The starting design was an antibody Fv set against an integrase from Rhodanobacteraceae, with its heavy chain making most of the contacts.

Target sequence: MTLRKPHSGKYLRPASEIALQSEQRLHKSLVRIGNDAAHYLRCFRTAHGRQLALNRVNAGIYVWTEAVWEHAPNRFQTMRKKRYTEHQPRIATLEANAARLYKGNPADYWCFPTLGDLDAFTDWYKAL

Starting heavy and light chains: VH: EVQLVESGGGLVQPGGSLRLSCAASGFTIYDYWIHWVRQAPGKGLEWVASIQTDLSRTSYADSVKGRFTISADTSKNTAYLQMNSLRAEDTAVYYCAREYEDEYTHILHDALAYWGQGTLVTVSS VL: DIQMTQSPSSLSASVGDRVTITCRASQSVFLDLAWYQQKPGSAPSLLIYSITRLQSGVPSRFSGSRSGTDFTLTISSLQPEDFATYYCQQMTGGNQFTFGQGTKVEIK

Computed backbone of the complex, before any changes:
């Protein structure tokens, strides 16, 4: 009888409940892109081609976007976690699934306190 | 490899001022949130202030708004906490801290994995 | 404004005991939460991040869980090095942190 590896955190890292709820919201509003088998991310694009990637494994609503920090409304300015320059490393899953967010391009990383904040941000982002 | 070293603590009278420093090594403070957390003697942890220089953003606990100013000098890789109008209740060990980033995935977590050893501020007549 | 109410404020326990510490959030929102251990004279050290994830080097006897607004740190079999003060901490996408008031775990 073959059992799963008990000590591999990578194999025991399911999507969080909030990430699954966030994914459902984004799927209603944006176009799904990238590989459905990707473990860490679910990726989307706007009708205008801007990309967004949802972190599936953090206990919270964490999202990569294209670099839009200069234009983001004030209400979202406290929700930025990090700005990535085009040279800074980031999760490799972005390369194949949301390449405009991968190194070679600047990107923003966000943490939204509520699903309502995610919805409001998404409405703004998709209008860009 | 990530290290934070606080300095600048000391004895000061009520109404006085003091500037704390948080010297960072092993990473560039420009790219990360730096936090100040204090602990009064025998008491719990209290968040004080945060800065993300890259984002030109600061935030403050209500207890220190208008009296404390957080800043950074990226050329020295150092963050600062300017404390004005000091009160007895500001007596504490002051820590600076940085959030956890996974070295392989580069995913950021809202947890403080890196702490300095603290610097004591005593506000007493 | 999210308050974290940590309980108990102190407890006495023996080596081998199961210890449970709870933090309750004042609002029913989605929170990311961490747990810290602090020994006298030292800075806090991170035990658990993202509610359930053990920091590298943390023994498997530590675990974190959530039920609604209640977040729990469990030590399944208390060891001598586990006598310390424990804090929960949240930061939800905003510009403020909130710590619980701490739980001192003492030898019985």
């Amino acid at each position: 009888m073959t059992l799963r590896k008990p000590h591999s955190g990578k194999y025991l890292r399911p999507a969080s409940e909030i990430a699954l709820q966030s994914e459902q919201r984004l799927h209603k509003s944006l176009v799904r892109i990238g590989n459905d088998a990707a473990h860490y991310l679910r990726c989307f694009r706007t009708a205008h081609g801007r990309q967004l990637a949802l972190n599936r494994v953090n206990a919270g609503i964490y999202v990569w976007t294209e670099a839009v920090w200069e234009h983001a409304p004030n209400r979202f300015q406290t929700m930025r976690k990090k700005r990535y320059t085009e040279h800074q490393p980031r999760i490799a899953t972005l390369e194949a699934n949301a390449a405009r967010l991968y190194k070679g391009n600047p990107a923003d990383y966000w943490c939204f306190p509520t699903l309502g904040d995610l919805d409001a941000f998404t409405d703004w982002y998709k209008a860009l | 490899e990530v290290q934070l070293v606080e300095s600048g603590g000391g004895l000061v009278q009520p109404g006085g001022s003091l500037r704390l420093s948080c010297a960072a090594s092993g990473f560039t403070i420009y790219d990360y949130w730096i936090h100040w957390v204090r602990q009064a003697p025998g008491k719990g942890l209290e968040w004080v202030a945060s800065i993300q220089t890259d984002l030109s953003r600061t935030s403050y606990a209500d207890s220190v708004k208008g009296r404390f100013t957080i800043s950074a000098d990226t050329s020295k890789n150092t963050a600062y906490l300017q404390m004005n109008s000091l009160r007895a209740e500001d007596t504490a060990v002051y820590y600076c801290a940085r959030e956890y980033e996974d070295e392989y995935t580069h995913i950021l977590h809202d947890a403080l994995a890196y702490w300095g050893q603290g610097t004591l501020v005593t506000v007493s007549s | 404004d999210i308050q974290m109410t940590q309980s108990p404020s102190s407890l006495s326990a023996s080596v081998g005991d199961r210890v449970t510490i709870t933090c309750r959030a004042s609002q029913s929102v989605f929170l990311d939460l961490a747990w810290y251990q602090q020994k006298p004279g030292s800075a806090p050290s991170l035990l658990i991040y993202s509610i359930t994830r053990l920091q590298s080097g943390v023994p498997s006897r530590f675990s974190g869980s959530r039920s609604g607004t209640d977040f729990t740190l469990t030590i399944s079999s208390l060891q001598p090095e586990d006598f310390a003060t424990y804090y929960c901490q949240q930061m939800t996408g905003g510009n403020q942190f909130t710590f619980g008031q701490g739980t001192k775990v003492e030898i019985k």

Numbering runs sequentially along each chain rather than following an antibody scheme. All structures and binding effects here were computed, and none is an experimental finding.

The heavy CDRs lay along the target from Gln77 to Ile91, forming salt bridges with its Lys81 and Arg83. The light chain sat beside them, against the target's Arg13, Ile18, Ala59 and Tyr62.

## Light 49 and 93

The first variant put phenylalanine in place of light Tyr49, a framework residue with no lasting target contact, and alanine in place of light Gly93, which grazed the target's Thr78, Met79 and Pro113. It came out behind in the prediction. Phe49 stayed clear of the target and Ala93 rested on Pro113, leaving no obvious cause.

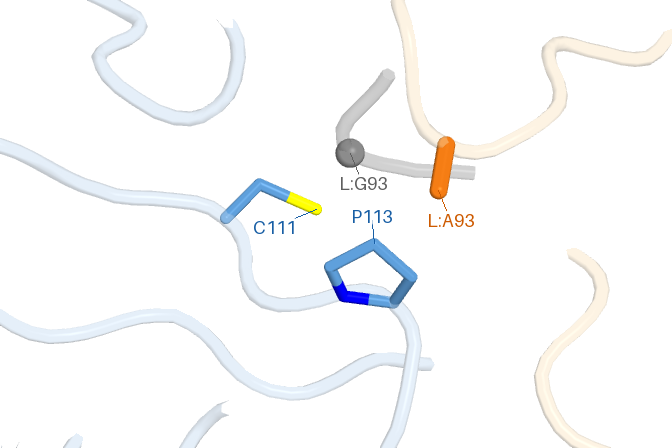
Alanine in place of light Gly93 near target Cys111 and Pro113, with the old residue gray, the new orange and the target blue. Here and below, any dashes link polar atoms that lie close in one sampled model; the description keeps to bonds found in a majority of the models.

## Light 31 and 50

Phenylalanine replaced light Leu31 and tyrosine replaced light Ser50, both of which had brushed the target's Ala59. The calculation strongly disfavored the pair. The antibody could not be placed reliably, so its contacts are unknown. One or both rings may have crowded the target.

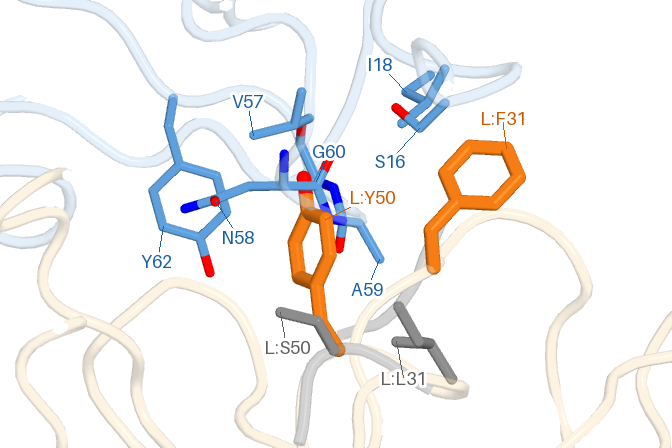
Light Phe31 and Tyr50, overlaid on the earlier pose, near target Ile18, Ala59 and Tyr62.

## Heavy 54

Asparagine went in place of heavy Asp54, which lay against the target's Arg83 in a salt bridge. This was predicted to be beneficial, and the variant became the working design. Asn54 met Arg83 only lightly, while heavy Leu55 gained contact with the target's Lys81. Exposed salt bridges often contribute little, and removing the charge may have let the loop settle differently.

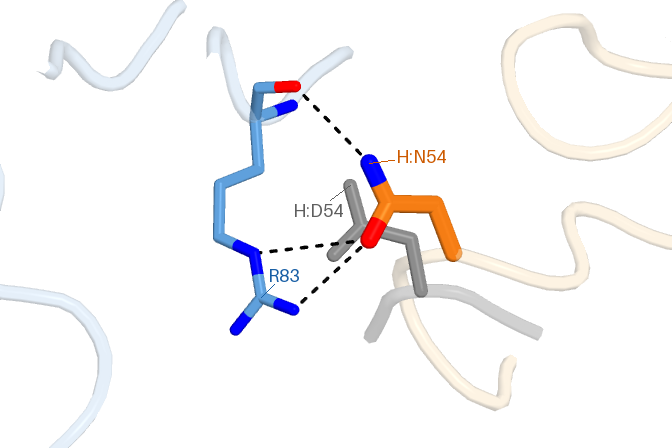
Asparagine in place of heavy Asp54, beside target Arg83.

## Heavy 57

Heavy Arg57, which rested on the target's Gln77 and Thr78 and hydrogen-bonded to the Gln77 backbone, became glutamate. The variant came out behind in the prediction. Glu57 formed a salt bridge with the target's Arg80 and still touched Gln77, but lost the backbone bond and Thr78. The charge pair apparently did not repay what the shorter, acidic side chain gave up.

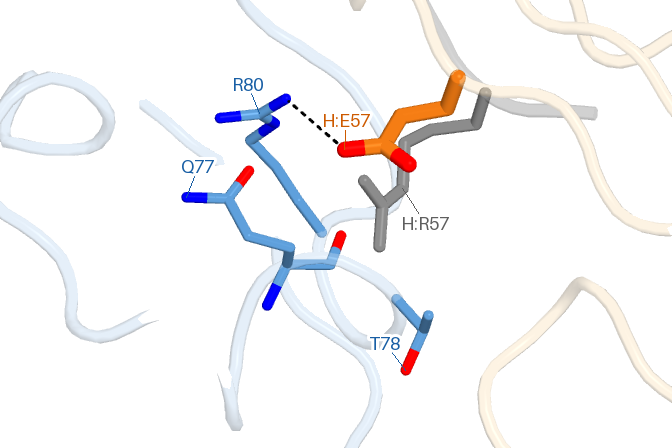
Glutamate in place of heavy Arg57, with target Gln77, Thr78 and Arg80.

## Light 29

Threonine took the place of light Val29, which had no consistent target contact. The calculation favored it, and it joined the working design. Thr29 only skimmed the target's Pro113 and Thr114. Elsewhere, heavy Ile107 reached the target's Val57 and heavy His109 hydrogen-bonded to its Asn58, although heavy Arg57 no longer lay against Gln77. The benefit was probably indirect.

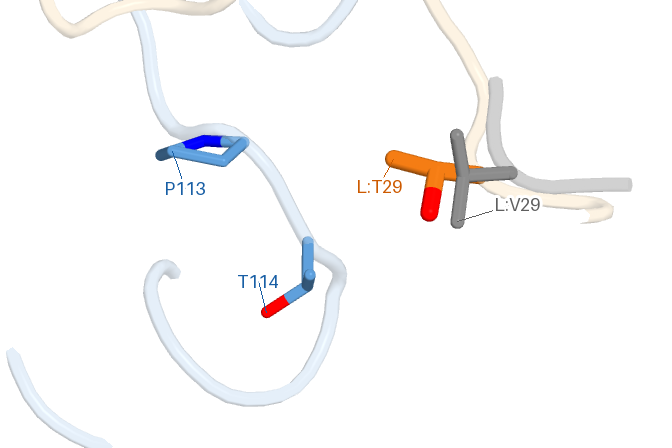
Threonine in place of light Val29, near target Pro113 and Thr114.

## Heavy 57 and light 91

Leucine replaced heavy Arg57, still touching the target's Thr78 and Gln77 backbone, and tyrosine replaced light Met91, which grazed target Lys81. Together they were predicted to be deleterious. Leu57 sat against Gln77 and Thr78 without a hydrogen bond, and Tyr91 scarcely reached the target's Tyr62. Other packing against target Val57 and Tyr62 disappeared, suggesting a wider disturbance that either replacement could have caused.

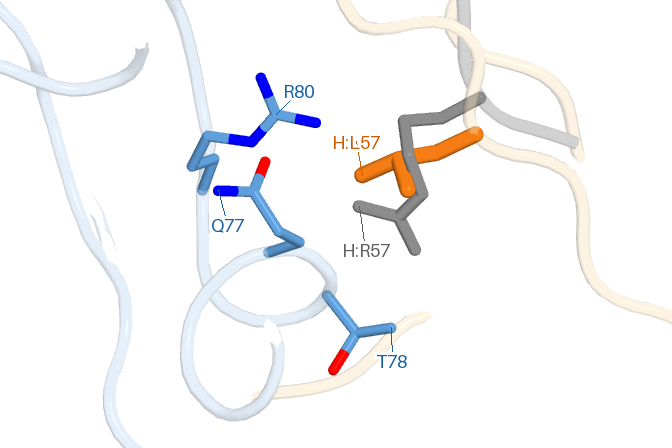
Leucine in place of heavy Arg57, with target Gln77, Thr78 and Arg80.

## Heavy 108

Methionine went in place of heavy Leu108, whose side chain lay on the target's Lys82 and Tyr109 and whose backbone hydrogen-bonded to target Asn58 and Tyr109. The change was predicted to be neutral and was not kept. Met108 lost the packing on Tyr109 but retained the rest, suggesting some latitude in nonpolar shape.

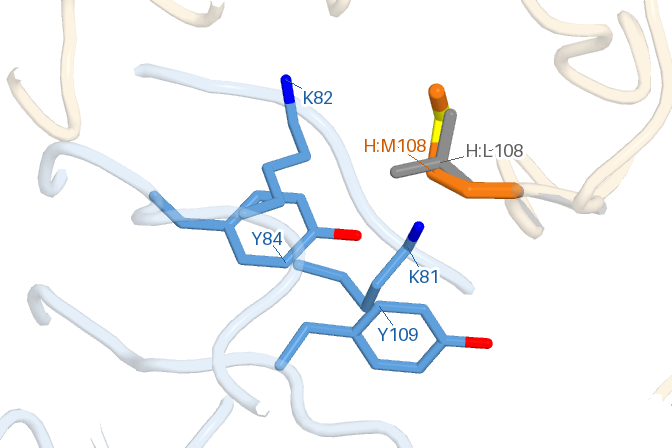
Methionine in place of heavy Leu108, among target Lys82, Tyr84 and Tyr109.

## Light 32 and 93

Leucine replaced light Asp32, which hydrogen-bonded to the target's Tyr62 and, backbone to backbone, to its Ala59. Tyrosine replaced light Gly93, which brushed target Pro113. This variant came out far behind in the prediction. The new side chains leaned on those same residues, but the hydrogen bonds at light 32 vanished, as did several heavy-chain contacts. Losing a polar anchor is a plausible cause, though the tyrosine's bulk could also have mattered.

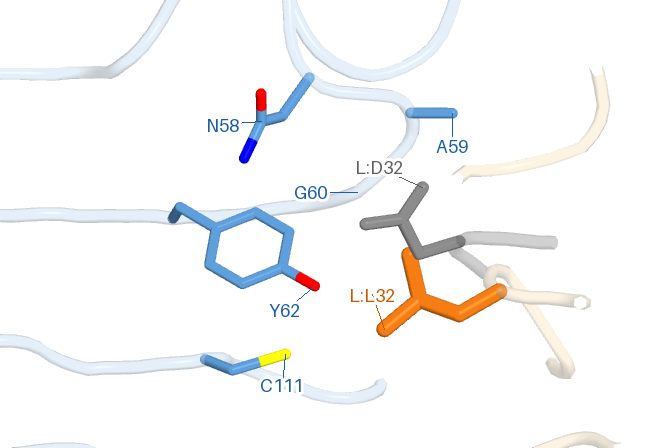
Leucine in place of light Asp32, beside target Ala59 and Tyr62.

## Heavy 108 and 109

Proline went in place of heavy Leu108, on the target's Lys82 and Tyr109, and tyrosine in place of heavy His109, which hydrogen-bonded to target Asn58. The calculation favored the pair, and both entered the working design.

The pose shifted. Pro108 kept leucine's packing without its backbone bonds, and the new tyrosine hardly met Asn58. Heavy Glu101 gained a salt bridge to target Lys82, heavy His106 bonded to target Tyr84, and heavy Ile107 traded target Val57 and Ile91 for target Tyr109. Heavy Asp110 lost its bond to target Tyr62. Proline may have stiffened CDR-H3 in a useful shape, but neither replacement was tested alone.

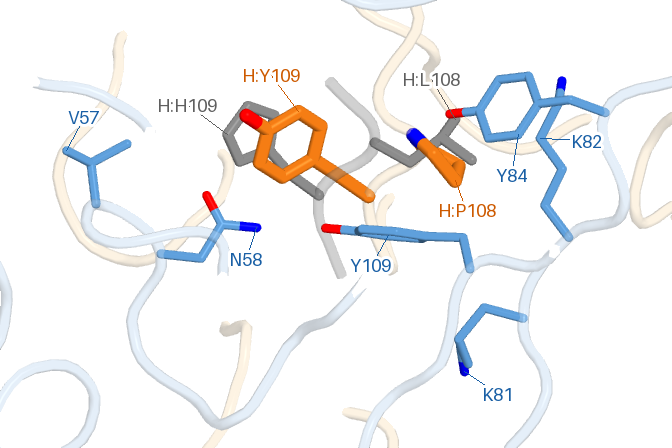
Heavy Pro108 and Tyr109 in place of leucine and histidine, near target Asn58, Lys82 and Tyr109.

## Light 93

Light Gly93, now without a persistent target contact, became leucine. The prediction was essentially unchanged, so glycine stayed. Leu93 reached the target's Pro113, but covering that spot seemed to earn little.

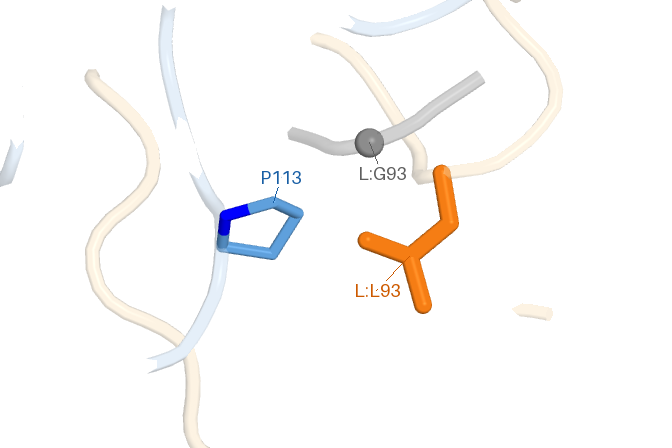
Leucine in place of light Gly93, beside target Pro113.

## Light 32 and 53

Glutamate replaced light Asp32, the hydrogen-bond partner of target Tyr62. Serine replaced light Arg53, which bonded to the target's Val57 backbone and lay against the like-charged target Arg13. The variant came out level in the prediction and was set aside. Glu32 touched Tyr62 and bonded to the target's Ala59 backbone, Ser53 bonded to Arg13, and heavy Asp110 regained its bond to Tyr62. One polar network had apparently been exchanged for a comparable one.

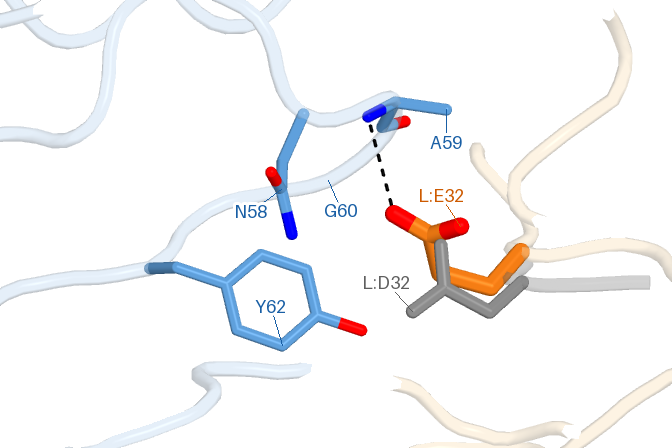
Glutamate in place of light Asp32, near target Ala59 and Tyr62.

## Light 51

Valine took the place of light Ile51, which grazed the target's Ala59. The calculation showed no real preference, and isoleucine remained. Val51 made the same faint contact, so the extra carbon probably mattered little. Heavy Arg57 lost its bond to target Gln77 without evident cost.

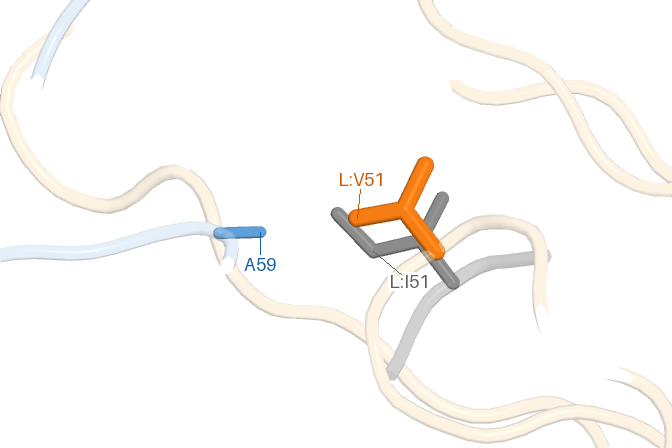
Valine in place of light Ile51, near target Ala59.

## Light 55

Tyrosine replaced light Gln55, which had no regular contact with the target. This was predicted to be neutral and was dropped. Light Arg53 gained a hydrogen bond to target Asn58, but Tyr55 itself seemed too distant to contribute.

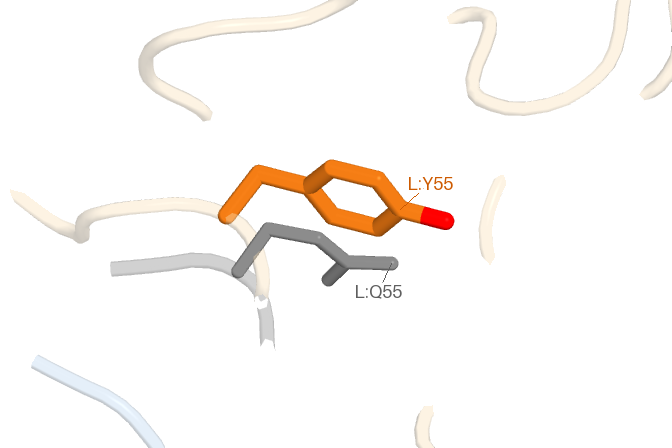
Tyrosine in place of light Gln55, with no target residue close enough to draw.

## Heavy 110 and light 94

Glutamate went in place of heavy Asp110, salt-bridged to the target's Lys81, and serine in place of light Gly94, which brushed target Thr78. The pair came out about even in the prediction and was not adopted. Glu110 left Lys81 to rest on and hydrogen-bond with target Tyr62, plausibly a fair trade, while Ser94 still only skimmed Thr78.

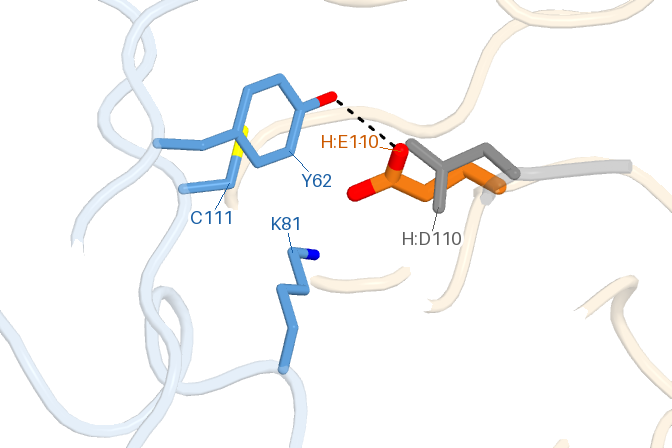
Glutamate in place of heavy Asp110, with target Tyr62 and Lys81.

## Heavy 57 and light 93

Tyrosine replaced heavy Arg57, on the target's Thr78 and Gln77 backbone, and alanine replaced light Gly93, which had no stable contact. The calculation neither favored nor disfavored them, and the working design stood. Tyr57 kept Thr78 without the backbone bond, and Ala93 touched target Pro113. That bond therefore looked dispensable, perhaps when a large side chain still covered Thr78.

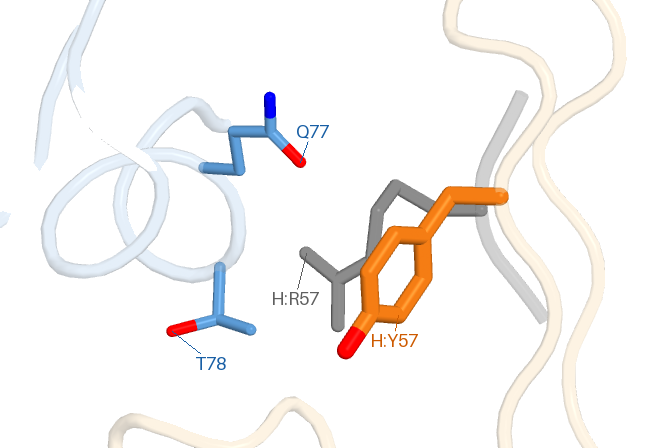
Tyrosine in place of heavy Arg57, beside target Gln77 and Thr78.

## What the target wants

The best design carried heavy Asn54, Pro108 and Tyr109 with light Thr29. It came out far ahead of the start in the prediction, with a confidently modelled interface.

Final heavy and light chains: VH: EVQLVESGGGLVQPGGSLRLSCAASGFTIYDYWIHWVRQAPGKGLEWVASIQTNLSRTSYADSVKGRFTISADTSKNTAYLQMNSLRAEDTAVYYCAREYEDEYTHIPYDALAYWGQGTLVTVSS VL: DIQMTQSPSSLSASVGDRVTITCRASQSTFLDLAWYQQKPGSAPSLLIYSITRLQSGVPSRFSGSRSGTDFTLTISSLQPEDFATYYCQQMTGGNQFTFGQGTKVEIK

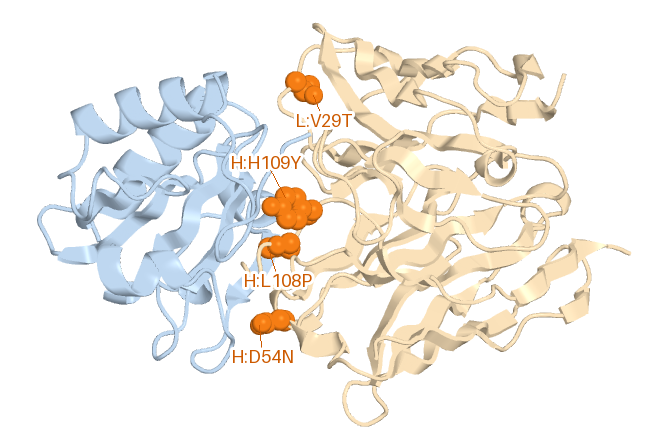
The final complex, with the target pale blue, the binder pale orange and the changed side chains as orange spheres.

The predictions favor an interface centered on CDR-H3. Heavy Thr105 and His106 followed the target's Pro89 to Ile91, nonpolar heavy Ile107 and Pro108 covered its Trp64, Lys82 and Tyr109, and acidic heavy Glu101 and Asp110 met its Lys82 and Lys81. Heavy Asp31, Trp33 and Leu55 and light Phe30 added support, though no alternatives to these four were tried.

Around that center, the predictions favor neutral asparagine at heavy 54 facing target Arg83, a large residue such as arginine or tyrosine at heavy 57, and threonine at light 29. They also appear to favor an acid at light 32 beside target Tyr62, with polar CDR-L2 residues facing target Arg13.

They argue against paired aromatics at light 31 and 50, and against leucine at light 32 combined with tyrosine at light 93. Extra packing on target Pro113 brought no predicted gain, and an acid at heavy 57 was disfavored even though it formed a salt bridge.